# A nanobody against an Olivibacter DUF4248 protein

A leucine in a short loop between two helices sat at the centre of this site, with side chains from the nanobody's CDR1 and CDR3 gathered around it. The target was a DUF4248 domain-containing protein from Olivibacter, and the sequence used may be a single domain of it.

Target sequence: MNQHRLYIYPKDVTIITGKGIRHAQRLLRTVHVALGKRPHQPVTFPEFARYMGLDEQAVREACIGTVVKKE

Starting nanobody: QVQLVESGGGVVQAGGSLRLSCAASGSSFSIFYMAWYRQAPGNVRRLVAAIFVAIGKTNYEDSVRGRFTISRDNAENTVSLQMNSLKPEDTAIYYCNVLALGDPNDPYEKSWGQGTQVTVSS

Predicted complex (target, then binder):
Amino acid sequence: MNQHRLYIYPKDVTIITGKGIRHAQRLLRTVHVALGKRPHQPVTFPEFARYMGLDEQAVREACIGTVVKKE
Amino acid sequence: QVQLVESGGGVVQAGGSLRLSCAASGSSFSIFYMAWYRQAPGNVRRLVAAIFVAIGKTNYEDSVRGRFTISRDNAENTVSLQMNSLKPEDTAIYYCNVLALGDPNDPYEKSWGQGTQVTVSS
């Protein structure tokens, strides 16, 4: 089973912020609008990290655990 | 406006230790992310270590894992970086980075410190 996720969901955001699911849903909606995404285009980890000024790998590791780094 | 005060930099011989400290003041925003970055001459600023406040999850650059420890004082808005077994390649300007949240419709606050020089001589 592929364990690498591209998309960030409200539950992931609760882990990062420590806020509840309602806050996470609103924040993701804010990011979605700011990125100009269409309704069927979820927010990705890179997009969320860039919007928030966070390191993408740090965000992924916090939400999903260690990601195999290809260098 | 949030002010970051960095301290603890300096000159040390290889194999030595330093402890950097960064105190955030002037904000009541909910801080959720505290980190240290570094920039060597001619290079881009890169993440060294980070902590996500709510879950206490830490992240480290591979080259410092096991040698550096990031920690946060829960009672204060202070983050520290304990740097052990320092090497000449750790020489850089180290920057503190803090992110804080308001409501989801309010702008979040992103702050950078002024930078503190760490020099490791061989």

Residues are numbered sequentially along each chain, without an antibody numbering scheme. Every structure and outcome here was computed, and none was checked by experiment.

In the starting model, binder F32, Y33 and L99 surrounded that leucine, target L54. Binder F52 lay against a hydrophobic patch formed by target I16, A58, V59 and A62, while CDR3 reached across to target H23 and R26. Each mutant was built on the best design so far, the incumbent, and compared with it.

Mutant 1. D106N, in CDR3, was predicted to be harmless but no help. Neither the aspartate nor the asparagine kept steady contact with the target, so removing the negative charge had little to act on. The starting design remained the incumbent.

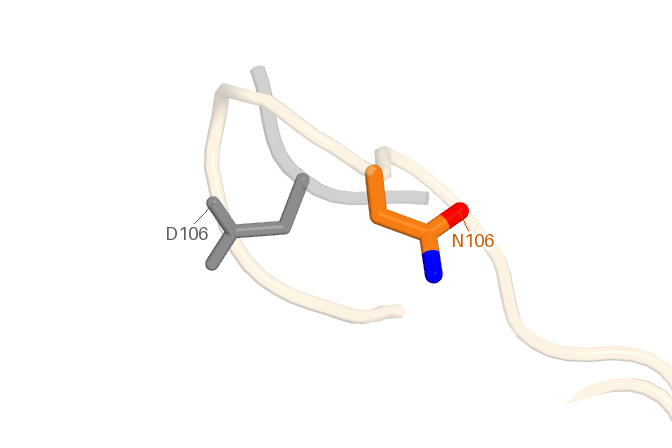
Binder swap D106N, with no target residue near enough to draw; in the close-ups the old side chain is gray, the new one orange and target residues blue. These views use one predicted model apiece and draw its polar contacts as dashes; only those that persist from model to model count as bonds in the text.

Mutant 2. F52Y, in CDR2, was predicted to impair binding severely. The phenylalanine had packed against target I16, A58, V59 and A62, whereas the tyrosine mutant could not be placed on the target with confidence. The only addition was a hydroxyl, which suggests that this greasy patch had no room for it or no partner to repay its burial.

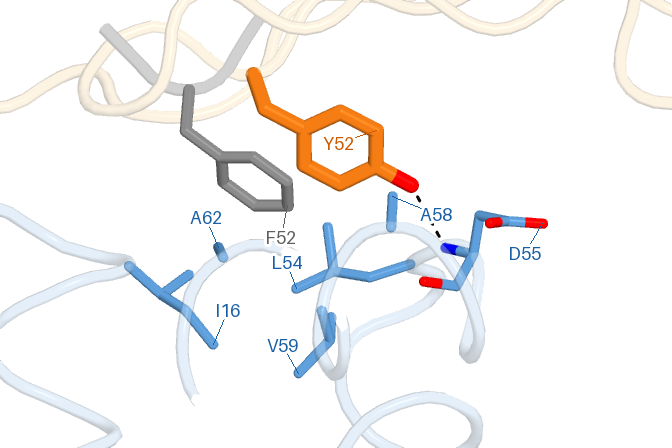
Binder swap F52Y beside target I16, L54, D55, A58, V59 and A62.

Mutant 3. With P104Y in CDR3, expected affinity stayed about the same. The proline had rested on target H23 and R26 and made a backbone hydrogen bond to target T30, while the tyrosine only grazed R26. Those contacts at the edge of the site therefore seemed dispensable. The swap was not kept.

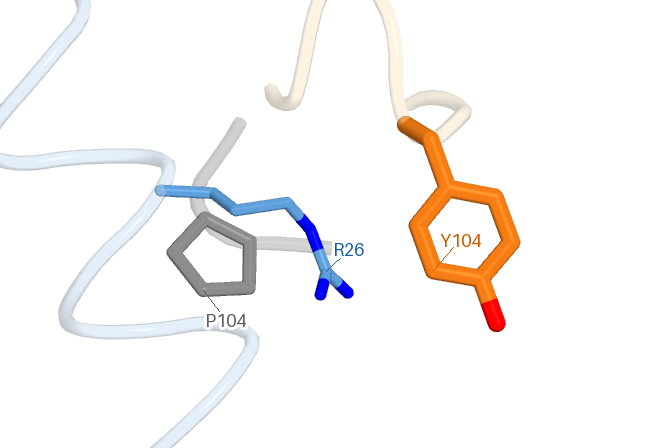
Binder swap P104Y near target R26, with the old binder laid onto the new pose.

Mutant 4. S30N and F32M in CDR1, together with Y108F in CDR3, made the nanobody far less likely to bind, by the model. Binder S30 had only brushed target K19, but F32 had covered target I16, T17, M52 and L54. Binder Y108 had packed on target Y51 and M52 and hydrogen-bonded to the Y51 backbone. The mutant had no reliable pose, so the damage could not be traced to any one swap.

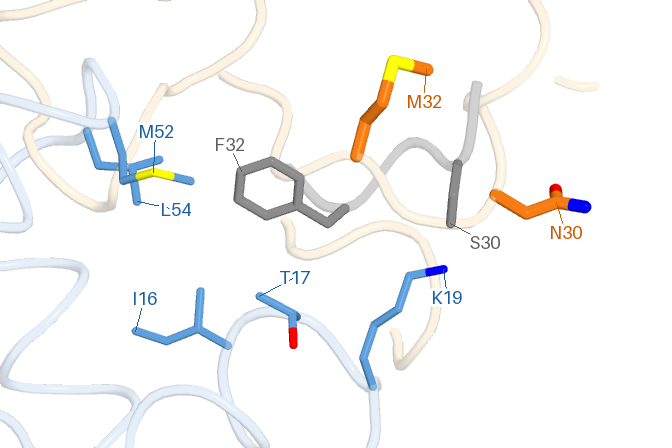
Binder swaps F32M and S30N, laid onto the earlier design's pose, with target I16, T17, K19, M52 and L54.

Mutant 5. I55V and N59K in CDR2, combined with Y108F in CDR3, were predicted to improve binding. Binder N59 had touched target A58 and hydrogen-bonded to E61; the lysine formed a salt bridge with E61 and packed along Q57, A58 and E61. The smaller V55 still reached target I15. Binder F108 stayed on target M52 without the tyrosine's contacts to Y51, and binder P104 lost its bond to target T30.

A positive charge beside a glutamate was a plausible source of the gain, although no swap was tested alone. The result also made Y108F an unlikely sole cause of the loss in mutant 4. All three swaps were carried into the new incumbent.

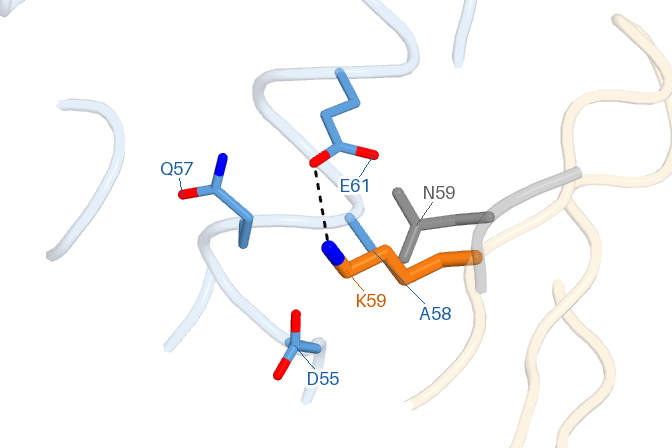
Binder swap N59K with target D55, Q57, A58 and E61.

Mutant 6. F32Y in CDR1, K59L in CDR2 and L101F in CDR3 were together expected to reduce affinity. Binder Y32 kept the ring's packing on target I16, T17 and M52 and added a hydrogen bond to the M52 backbone. Binder F101 added target K19 to the leucine's contacts with T17 and H23. Binder L59 still touched target A58 and E61 but could not form the salt bridge.

Elsewhere, binder K57 met target E61, binder D62 paired with target K69, and binder F52 slipped off target V59. The lost charge pair at position 59 may have outweighed the additions, but the swaps could not be separated. None was kept.

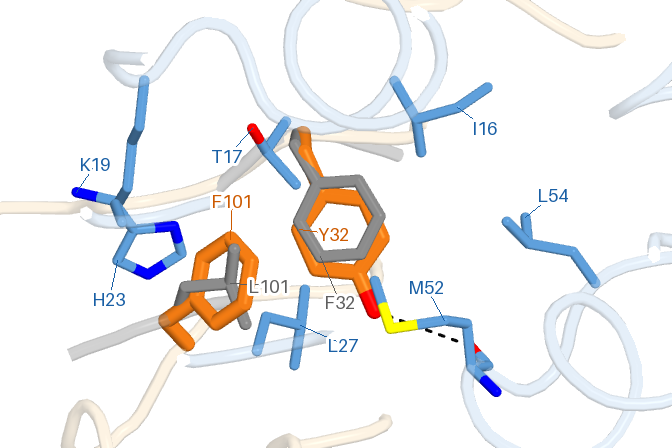
Binder swaps L101F and F32Y among target I16, T17, K19, H23, L27, M52 and L54.

Mutant 7. The single CDR3 swap L101P was predicted to be harmful. The leucine had packed on target T17 and H23, and the proline touched K19 instead. The loop appeared to resettle: binder P107 gained a backbone hydrogen bond to target H23, and both P107 and F108 reached target L27. Meanwhile binder F32 left target I16 and binder K59 left target Q57. The shorter, more rigid residue probably shifted the fit in a way the new contacts did not repay.

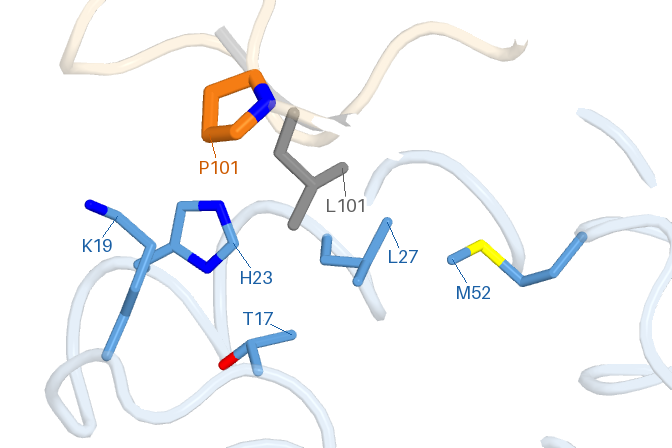
Binder swap L101P with target T17, K19, H23, L27 and M52.

Mutant 8. F52N in CDR2, with L99D and G102K in CDR3, was expected to reduce affinity sharply. In the incumbent, binder F52 touched target L54 as well as its usual patch, binder L99 also lay on L54, and binder G102 skimmed target H23. No dependable pose emerged for the mutant. Putting polar or charged groups in place of the hydrophobic side chains around L54 was a likely cause, though the lysine may have contributed too.

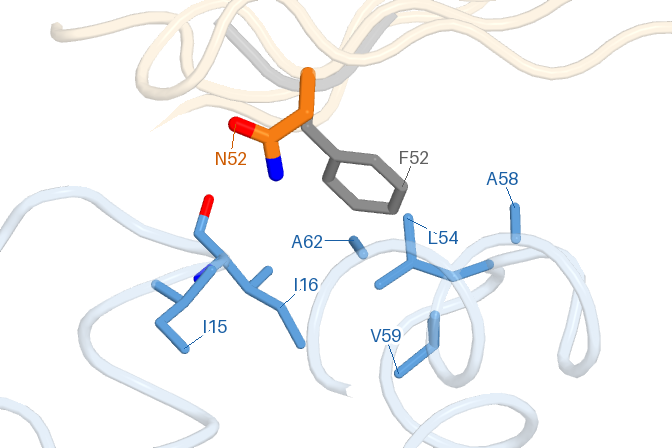
Binder swap F52N, laid onto the earlier design's pose, with target I15, I16, L54, A58, V59 and A62.

Mutant 9. L101Q left the nanobody less likely to bind, by the model. The glutamine hydrogen-bonded to target H23 but gave up the leucine's packing on T17 and H23. Binder F32 moved from target I16 and M52 to K19, and binder K59 lost target Q57. New contacts from binder K57 to the target A62 backbone and from binder F108 to target L27 did not make up for this. As with proline, removing the leucine seemed to unsettle the neighbouring packing.

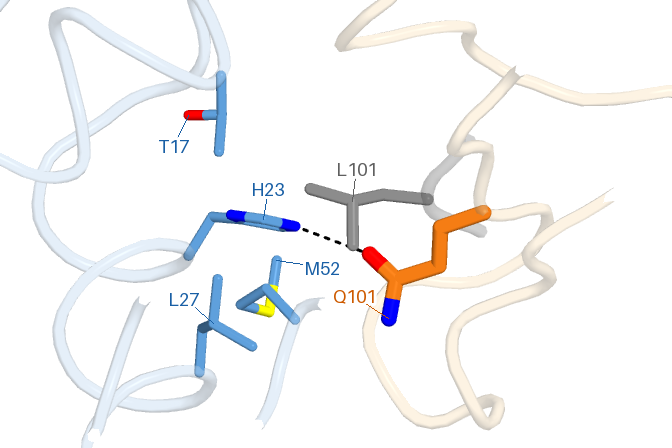
Binder swap L101Q with target T17, H23, L27 and M52.

Mutant 10. For L101R, the prediction was a large loss of binding. The leucine's contacts with target T17 and H23 gave way to a complex too uncertain to interpret. Arginine would have brought a long, positively charged side chain near target K19, which could explain why it fared worse than proline or glutamine. All three results pointed to a preference for leucine's nonpolar bulk, and L101 stayed.

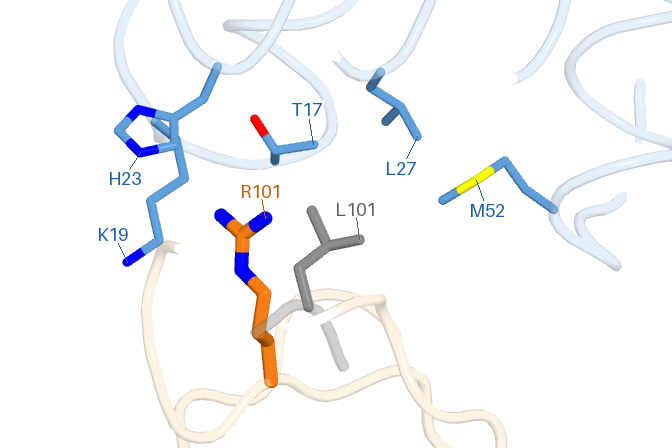
Binder swap L101R with target T17, K19, H23, L27 and M52.

Mutant 11. F52N and V55N in CDR2, plus G102A in CDR3, were predicted to be very harmful. Binder F52 and V55 had covered the target's nonpolar surface from I15 and I16 across to A62, while G102 had hardly met target H23. The mutant found no convincing pose. Asparagines were poor chemical partners for that surface, and the result echoed mutant 8, although neither isolated F52N.

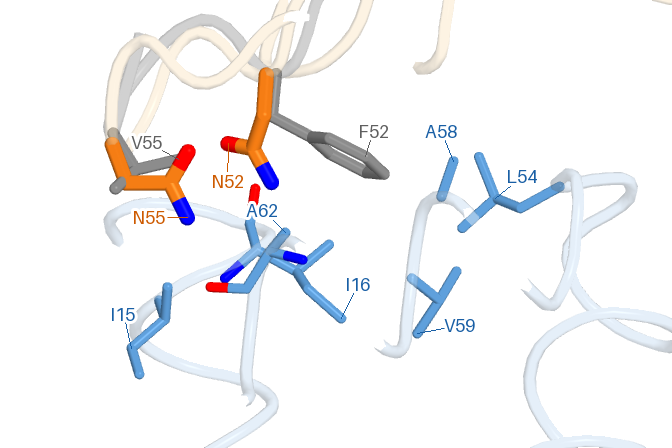
Binder swaps F52N and V55N, laid onto the earlier design's pose, with target I15, I16, L54, A58, V59 and A62.

Mutant 12. F52L alone made binding much less likely, by the model. The ring had spanned target I16, L54, A58, V59 and A62, and with leucine the complex could no longer be modelled confidently. Hydrophobic character was evidently not enough. Taken with the tyrosine result, this suggested that the patch needed the size and flat shape of phenylalanine with no polar addition.

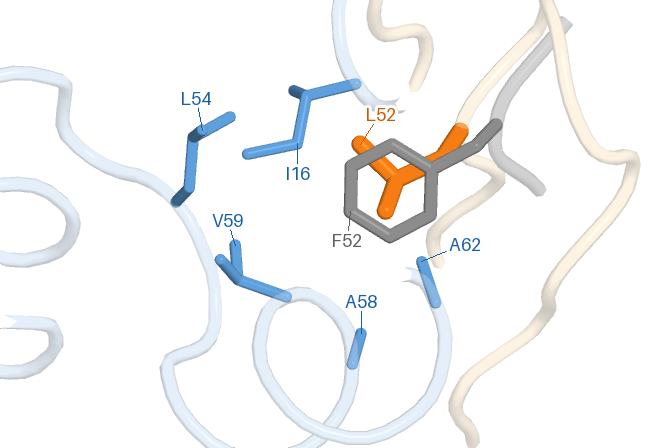
Binder swap F52L with target I16, L54, A58, V59 and A62.

Mutant 13. F32P, in CDR1, was expected to enhance affinity. The phenylalanine had packed on target I16, T17 and M52, and the proline kept only T17. Neighbouring residues gained hydrogen bonds to the target backbone, binder Y33 to D55 and binder K57 to A62, while binder F52 left target L54 and binder L101 left target H23.

A smaller side chain may have let the nanobody seat differently, or proline may have steadied CDR1. Its own contacts did not explain the gain. This mutant became the incumbent.

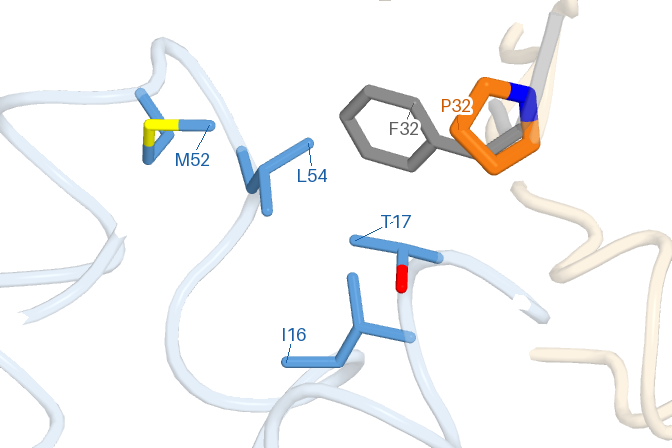
Binder swap F32P with target I16, T17, M52 and L54.

Mutant 14. Y33H in CDR1, A54S in CDR2 and L101F in CDR3 were predicted to impair binding greatly. Binder Y33 had packed on target L54 while bonding to the D55 backbone. Binder A54 had lightly touched target I15 and G18, and binder L101 had rested on target T17 and K19. The mutant's placement was unreliable. A shorter histidine might not have managed both of the tyrosine's roles, but the other swaps could not be cleared.

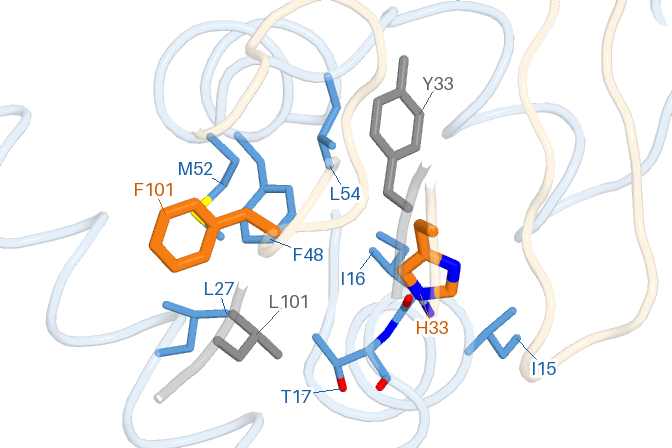
Binder swaps L101F and Y33H, laid onto the earlier design's pose, with target I15, I16, T17, L27, F48, M52 and L54.

Mutant 15. G102L, in CDR3, was expected to cause a steep fall in affinity. The glycine had only grazed target K19, the leucine made no lasting contact, and binder L101 regained target H23. These small changes did not account for so large an effect. Glycine permits backbone angles that other residues resist, so the loop may have depended on it for its shape.

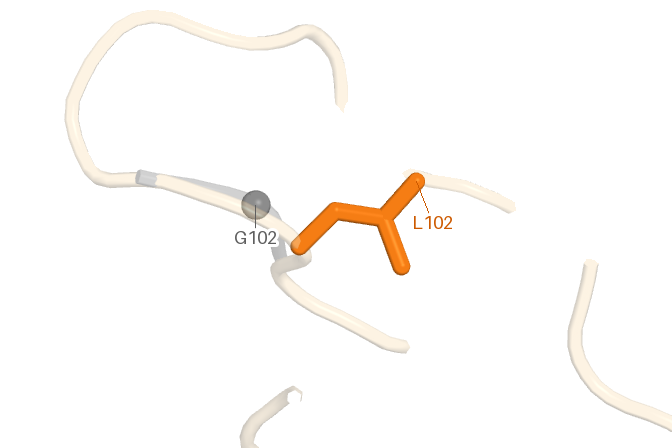
Binder swap G102L, with no target residue close enough to be drawn.

Mutant 16. With Y33D in CDR1 and L99R and K110R in CDR3, the nanobody was far less likely to bind, by the model. Binder Y33 had engaged target L54 and D55, binder L99 had covered target M52 and L54, and binder K110 had leaned on target G53. No trustworthy pose remained. Surrounding L54 with charges, including an aspartate near the target's own D55, was the likeliest problem, though no swap was isolated.

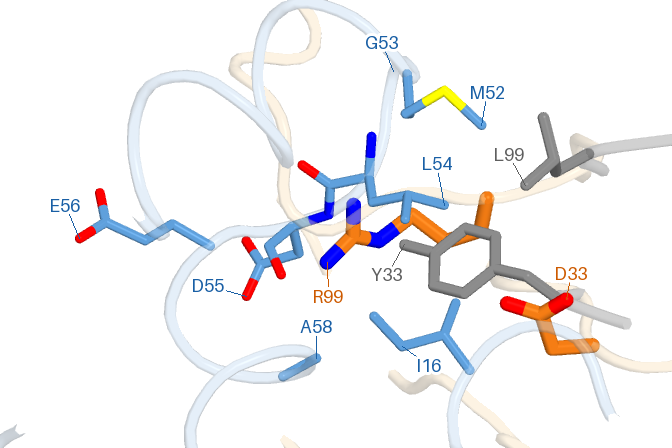
Binder swaps Y33D and L99R, laid onto the earlier design's pose, with target I16, M52, G53, L54, D55, E56 and A58.

Mutant 17. S30Q in CDR1, K59R in CDR2 and N97T in CDR3 were predicted to be harmful as a set. The arginine kept the lysine's packing and its salt bridge to target E61, and also paired with target D55. Binder Q30 brushed target K19 as the serine had, while T97 lost the asparagine's faint contact with target G53. Binder Y33 also lost its hydrogen bond to the D55 backbone. The added salt bridge may have come at that bond's expense, but the cause stayed unresolved and the incumbent stood.

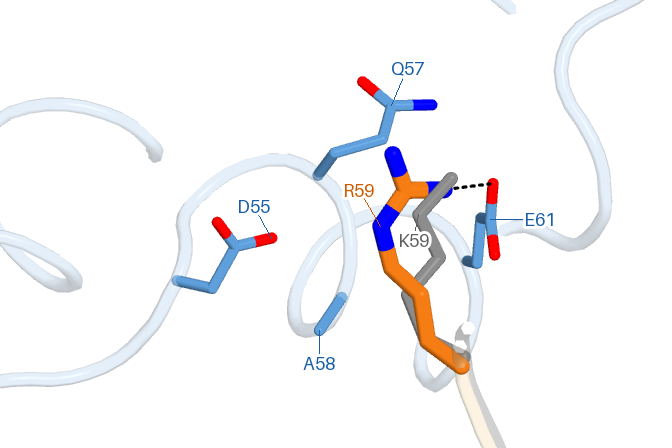
Binder swap K59R with target D55, Q57, A58 and E61.

Mutant 18. K110N, in CDR3, was predicted to improve binding. The lysine had simply packed against target G53. The asparagine kept that contact and hydrogen-bonded to the backbone of target M52 and G53. Backbone groups at the end of a helix often lack partners, and a short amide seemed well suited to supply them. The swap was kept.

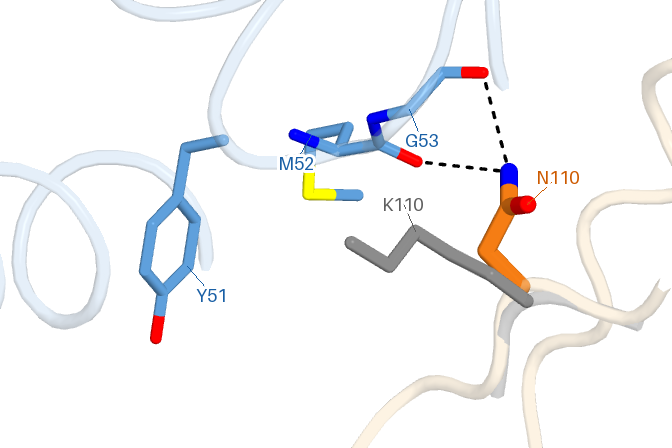
Binder swap K110N with target Y51, M52 and G53.

Mutant 18 was the best design overall, carrying F32P, I55V, N59K, Y108F and K110N. Its interface was modelled with confidence, and it was predicted to be far more likely to bind than the starting nanobody.

Final nanobody: QVQLVESGGGVVQAGGSLRLSCAASGSSFSIPYMAWYRQAPGNVRRLVAAIFVAVGKTKYEDSVRGRFTISRDNAENTVSLQMNSLKPEDTAIYYCNVLALGDPNDPFENSWGQGTQVTVSS

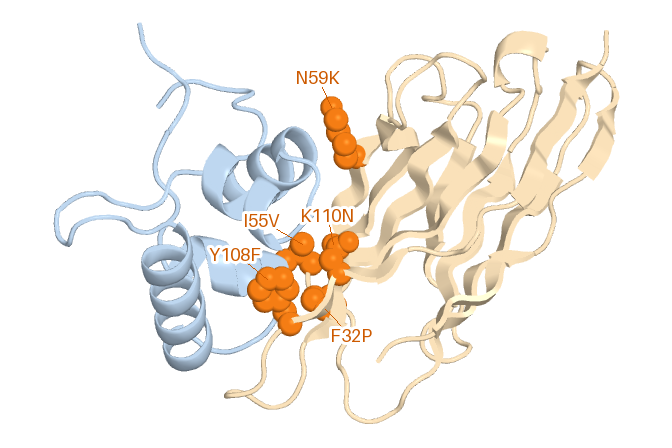
The whole final complex, with the target pale blue, the binder pale orange and the side chains that differ from the start as orange spheres.

The predictions favored a nonpolar core on this target, led by phenylalanine at binder position 52 against target I16, A58, V59 and A62. They favored leucine at 101 beside target T17, a compact proline at 32, and glycine at 102. Binder Y33 and L99 covered target L54 throughout, although they were only ever changed alongside other residues.

Around that core, the favored polar contacts were specific: asparagine at binder position 110 for the backbone of target M52 and G53, and, less certainly, lysine at 59 for target E61. Binder V55 on target I15 and F108 on target Y51 and M52 fitted the best design without being shown to help individually, while positions 104 and 106 tolerated the swaps tried. The predictions argued against tyrosine or leucine at 52, proline or polar residues at 101, bulk at 102 and, from combined swaps only, charges around target L54. An added hydrogen bond or salt bridge was not enough when neighbouring contacts were lost.